Our starting design was a 117-residue nanobody, seated against a helical surface of a DUF309 domain-containing protein from a Marinimicrobia bacterium.

The target: MTKEEKLFNKGIIAFNNRQFYDAHEFWEDLWLNYKLEDAKFVQGLIQLAVSYFHFFNKNLNGARSMMKKCLTKFEPYQRVRGVDVISLKTQIIRVQNYFNEIEDTSIIEDSYIIILKVIHE

The starting nanobody: QVQLQESGGGLVQPGGSLRLSCAASGSIALYNLAGWYRQAPGKQREPVAISYRGRPDTYAEPVKGRFTISRDNAQNKVYLQMNSLKPEDTAVYYCWLGSRALGDESWGQGTQVTVSS

In silico complex, binder last:
Amino acid sequence: MTKEEKLFNKGIIAFNNRQFYDAHEFWEDLWLNYKLEDAKFVQGLIQLAVSYFHFFNKNLNGARSMMKKCLTKFEPYQRVRGVDVISLKTQIIRVQNYFNEIEDTSIIEDSYIIILKVIHE
Amino acid sequence: QVQLQESGGGLVQPGGSLRLSCAASGSIALYNLAGWYRQAPGKQREPVAISYRGRPDTYAEPVKGRFTISRDNAQNKVYLQMNSLKPEDTAVYYCWLGSRALGDESWGQGTQVTVSS
Repeated sequence: MTKEEKLFNKGIIAFNNRQFYDAHEFWEDLWLNYKLEDAKFVQGLIQLAVSYFHFFNKNLNGARSMMKKCLTKFEPYQRVRGVDVISLKTQIIRVQNYFNEIEDTSIIEDSYIIILKVIHE
Repeated sequence: QVQLQESGGGLVQPGGSLRLSCAASGSIALYNLAGWYRQAPGKQREPVAISYRGRPDTYAEPVKGRFTISRDNAQNKVYLQMNSLKPEDTAVYYCWLGSRALGDESWGQGTQVTVSS
């Protein structure tokens, strides 16, 4: 497994364990230090992690801003690195609508916290 | 986005020192760039000191060796230590945070530094 693949996978594991700061760190290291054909996809992942980081740190405006930005970054993709981006975009839209409807960050149902599935075929 | 508020500016004689402080309304740990800019009357805002996480800090040539930028991520603060101040350092000083990955930046409101006899 390459250093690039290890960074990507560490980000996935951290994100799915709600370690959003760590996920962003792993993916930012990847994004800054490697020439990536899918740089926008990785940037979208960074922004998605940071959206949740803001949410759980009581920064609803930051959460909203990053959720909107990440959706834009995912637009050109359908499937990348074993991630179904079509499905991911649908989930992000649902979370984005939820973030725009609430007034604070006091509660969130688990169904609004995305789990990234990586499936290689 | 975090909100930024500077403090520590004021009037000081040439050769004196000031320490500028920048308080952030939230976590600054997400921003790999932090900095101080300044704007003198009638001039464009220019960078003074930039901290890039994981890399050496950079400074404008006129302030090298006199100014030191630092961060405190735990307290969400950015600092600028200014020593050996000169009249040409007179400006409004702005705190700044940035991230290329987030496509995001925040600016403070500015604090006046006046170096005069």

Every structure and binding effect here was predicted by computation, and none was measured. Numbering runs sequentially along each chain and follows no antibody scheme.

In CDR1, S27 and A29 rested on target F53 and Y21 respectively, while L30 nestled among target Y21, H24, V50 and F53. In CDR2, R53 formed salt bridges with target E25 and E28. CDR3 residues 100 to 103 lay across target W31, I46, V50 and M66, their backbone hydrogen-bonded to target Q43, Q47 and K69. Each variant was made from the best design so far, the baseline.

The R100G variant was predicted to bind far less tightly than the baseline. In CDR3, R100 had leaned on target W31 and made a backbone hydrogen bond to target Q43. With glycine, no reliable pose emerged, perhaps because the loop lost packing and gained flexibility. Arginine stayed.

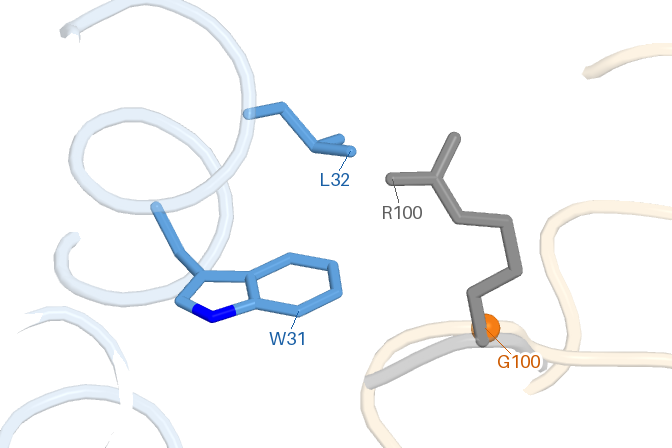
R100G beside target W31 and L32, with the old side chain in gray, the new residue in orange and target residues in blue. The close-ups each come from a single predicted structure, whose polar contacts are dashed; some don't hold up in repeat predictions, and the text doesn't count them.

S99D was flagged for a possible loss of predicted affinity. This CDR3 serine only grazed target E28, and aspartate put a negative charge beside that glutamate. Binder N32 and A101 gained contacts with target E28, but repulsion probably outweighed them. Serine was retained.

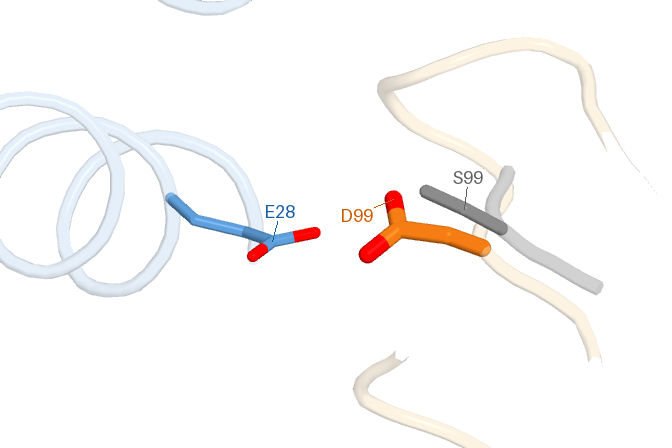
S99D beside target E28.

Consider A29P+A101V, which lowered predicted affinity relative to the baseline. In CDR1, proline merely brushed target Y21, where alanine had packed. In CDR3, valine added packing against target E28 and Q43, but binder R100 lost its contact with target W31. Either substitution could have been responsible, and neither was kept.

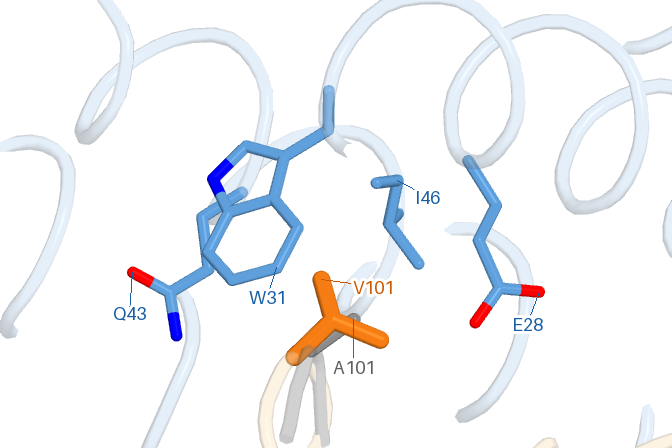
A101V among target E28, W31, Q43 and I46.

The modelled complex with R100H+A101W was much weaker than the baseline. Both original CDR3 residues had touched target W31, and the variant could not be placed with confidence. Tryptophan may have been too bulky for the alanine's space, though its effect could not be separated from histidine's. Both were dropped.

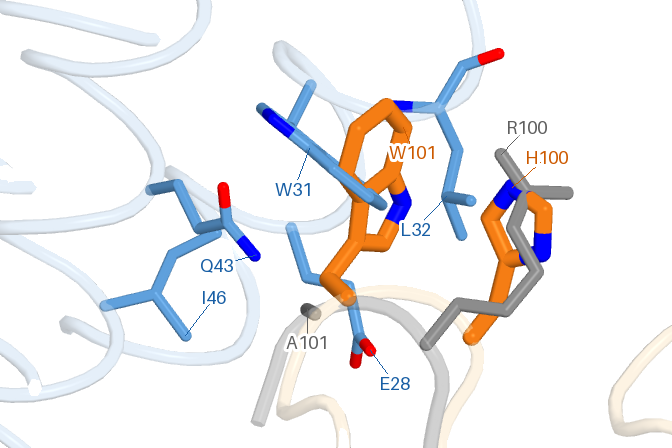
R100H+A101W laid onto the earlier pose, with target E28, W31, L32, Q43 and I46.

G54K+G103E was flagged for a possible gain in predicted affinity. In CDR2, position 54 went from having no stable contact to a salt bridge with target D29. In CDR3, E103 preserved the backbone bond to target K69 and packed against that lysine, adding a hydrogen bond to target Q47 and a salt bridge to target K73. Each new charge met its opposite, so either or both may have helped. The pair entered the baseline.

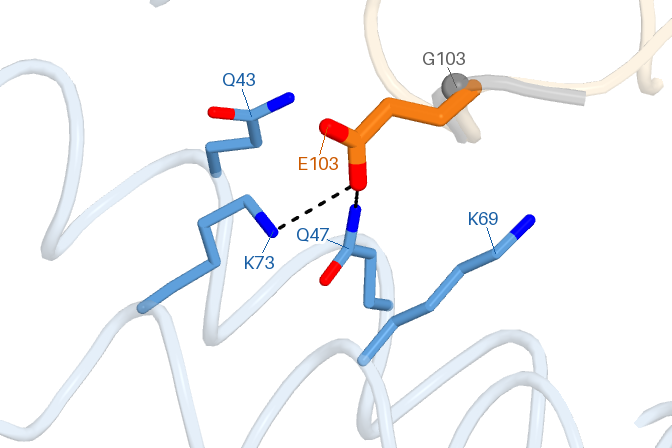
G103E among target Q43, Q47, K69 and K73.

Take L30E+E103Q, for which computed affinity fell far below the new baseline. No dependable pose was found. Glutamate would have put a charge in the largely hydrophobic patch that held CDR1's L30, while glutamine would have given up the salt bridge to target K73. Both were plausible costs, and the baseline stood.

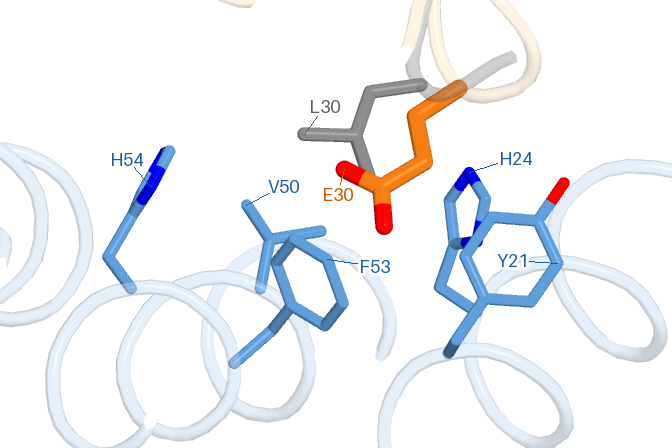
L30E laid onto the earlier pose, with target Y21, H24, V50, F53 and H54.

The N32Y variant was predicted to bind more tightly than the baseline. This CDR1 asparagine had only skimmed target E28 and L32, whereas tyrosine packed against the leucine, probably offering it a better nonpolar partner. Binder K54 also gained packing on target D29, and binder R55 a hydrogen bond to target N33. Tyrosine was carried forward.

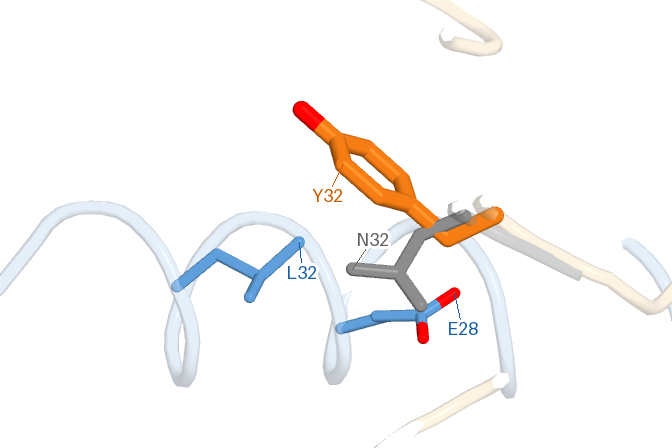
N32Y beside target E28 and L32.

The flag on R53K was a possible gain in computed affinity. Lysine kept this CDR2 position's salt bridges to target E25 and E28 and added a hydrogen bond to target H24. Binder K54 also reached target E25, though binder A101 lost a contact with target E28. The slimmer cation may have fitted this acidic patch better, and it joined the baseline.

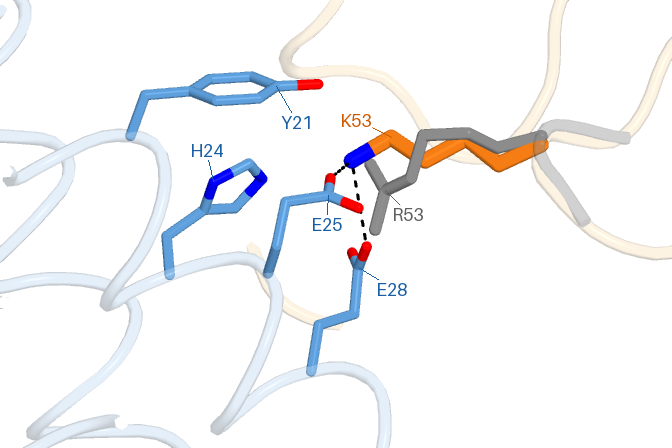
R53K among target Y21, H24, E25 and E28.

Now consider L102A, which sharply lowered predicted affinity. Alanine kept this CDR3 position's backbone bond to target K69 and its contact with target M66, but no longer reached target V50. Binder E103 also stopped packing on target K69. Leucine's hydrophobic reach seemed important, and it stayed.

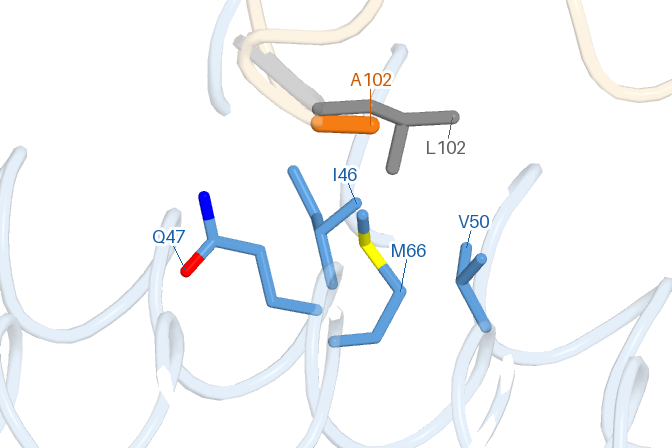
L102A among target I46, Q47, V50 and M66.

The A29L+L30Q variant was expected to bind less tightly than the baseline. In CDR1, position 29 still rested on target Y21. Q30 touched target F53 and H54 but lost leucine's contacts with target Y21 and V50. That suggested poorer hydrophobic packing, although neither substitution was tested alone. Both were set aside.

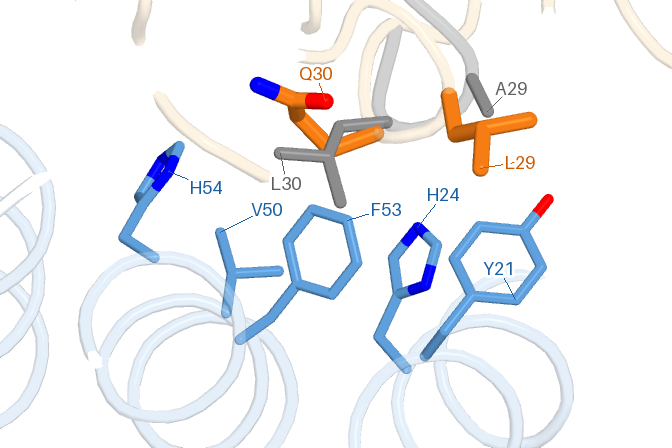
A29L+L30Q among target Y21, H24, V50, F53 and H54.

R100K registered as possibly neutral, with predicted affinity about level with the baseline. Lysine reproduced both the packing on target W31 and the backbone bond to target Q43. A long, positively charged side chain of either kind apparently served this CDR3 position. The baseline kept arginine.

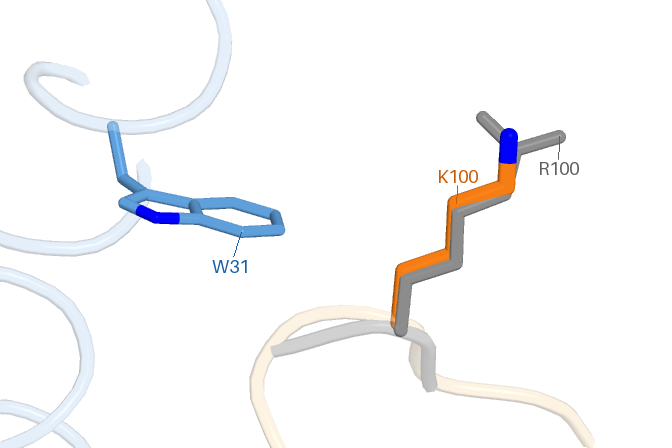
R100K beside target W31.

With S99K, modelled affinity dropped far below the baseline. Lysine might have paired with target E28, which serine had grazed, but it found no lasting partner. Binder K53 and R100 lost their hydrogen bonds to target H24 and Q43, and binder E103 its packing on target K69. Although binder L30 gained contact with target H24, the longer side chain seemingly unsettled the interface and was not kept.

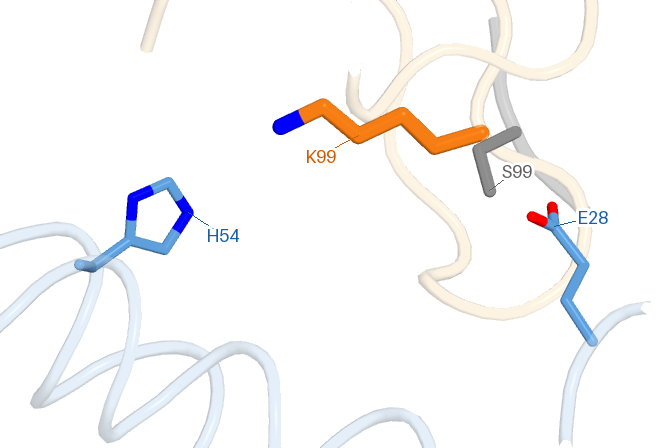
S99K with target E28 and H54.

The complex with L102R+D104S was predicted to be far weaker than the baseline. In CDR3, arginine retained leucine's contacts, and position 104 remained peripheral. However, binder K53, R100 and E103 lost hydrogen bonds to target H24, Q43 and Q47, respectively. A charge against nonpolar target V50 and M66 may have been costly, but D104S could also have contributed. Neither was adopted.

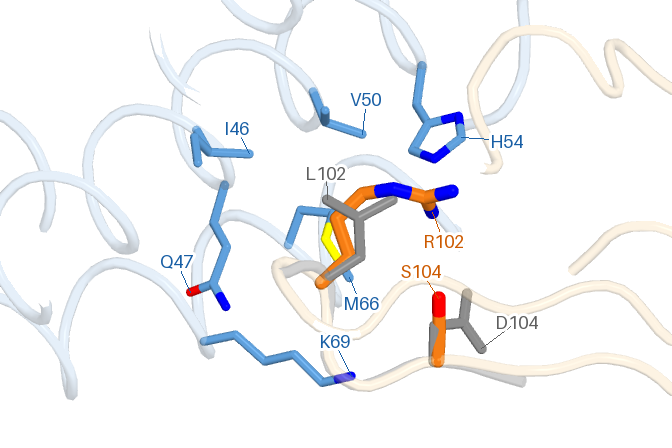
L102R+D104S among target I46, Q47, V50, H54, M66 and K69.

Y32I drew a flag for a possible loss of predicted affinity. In this baseline, the CDR1 tyrosine lay against target E28 and L32. Isoleucine did too, and binder L30 gained contact with target H24, so the contacts did not explain the decline. Tyrosine remained.

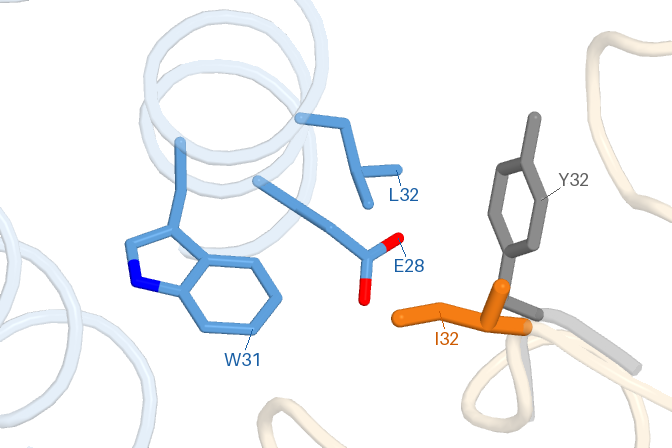
Y32I beside target E28, W31 and L32.

Consider A101L, which lowered computed affinity relative to the baseline. Leucine kept alanine's contacts and added packing on target E28 and Q43, but neighbouring binder R100 came away from target W31. The valine-containing variant had shown the same trade, suggesting that extra bulk here crowded CDR3. Alanine stayed.

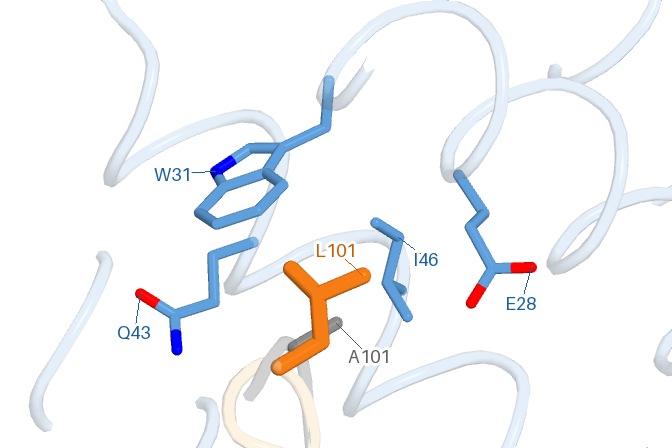
A101L among target E28, W31, Q43 and I46.

The K53P variant was predicted to bind less tightly than the baseline. Proline gave up the salt bridges to target E25 and E28 and the hydrogen bond to target H24, while binder K54 lost its bridge to target E25. Weaker charge pairing in CDR2 was the likely cause, and lysine was retained.

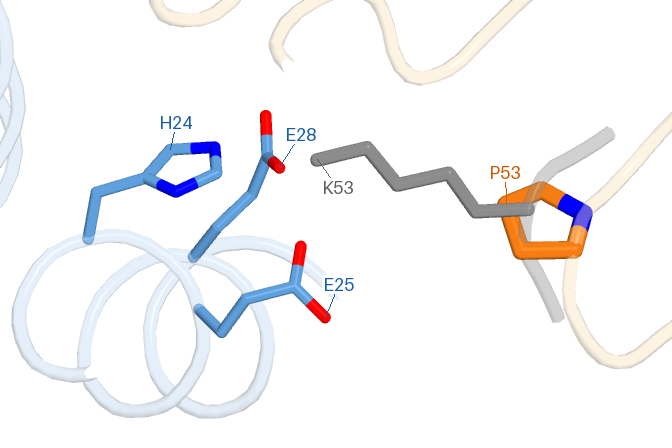
K53P beside target H24, E25 and E28.

The best design overall was therefore N32Y+R53K+G54K+G103E. It had a confidently modelled interface and was predicted to bind far better than the start.

Its sequence: QVQLQESGGGLVQPGGSLRLSCAASGSIALYYLAGWYRQAPGKQREPVAISYKKRPDTYAEPVKGRFTISRDNAQNKVYLQMNSLKPEDTAVYYCWLGSRALEDESWGQGTQVTVSS

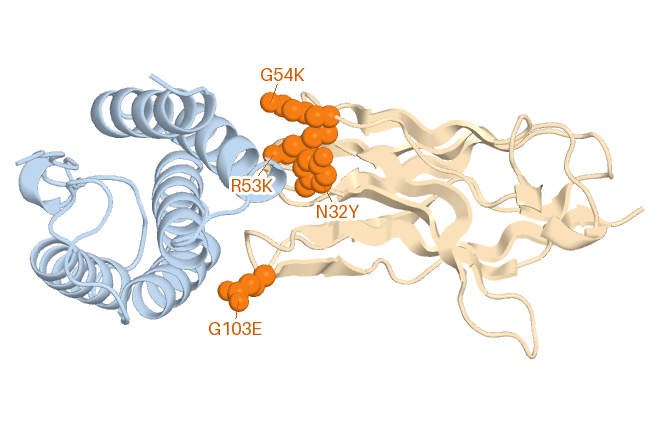
The final complex, with the target in pale blue, the binder in pale orange and the side chains of N32Y+R53K+G54K+G103E as orange spheres.

So what did this target want from a binder? The predictions favored hydrophobic anchors flanked by matched charges. The anchors were binder L30 against target Y21, V50 and F53, and binder L102 against target V50 and M66, supported by binder Y32 on target L32. For charge, they favored lysines at binder 53 and 54 facing target E25, E28 and D29, and glutamate at binder 103 facing target K69 and K73, though K54 and E103 were only introduced together.

Within CDR3, they favored serine at 99, arginine or lysine at 100 against target W31, and a small alanine at 101, with the backbone bonds to target Q43, Q47 and K69 intact. They argued against either charge at binder 99, glycine at 100, bulk at 101, a shortened side chain at 102, isoleucine at 32 and proline at 53. Less directly, from paired substitutions, they also discouraged polar or charged replacements for the two leucine anchors.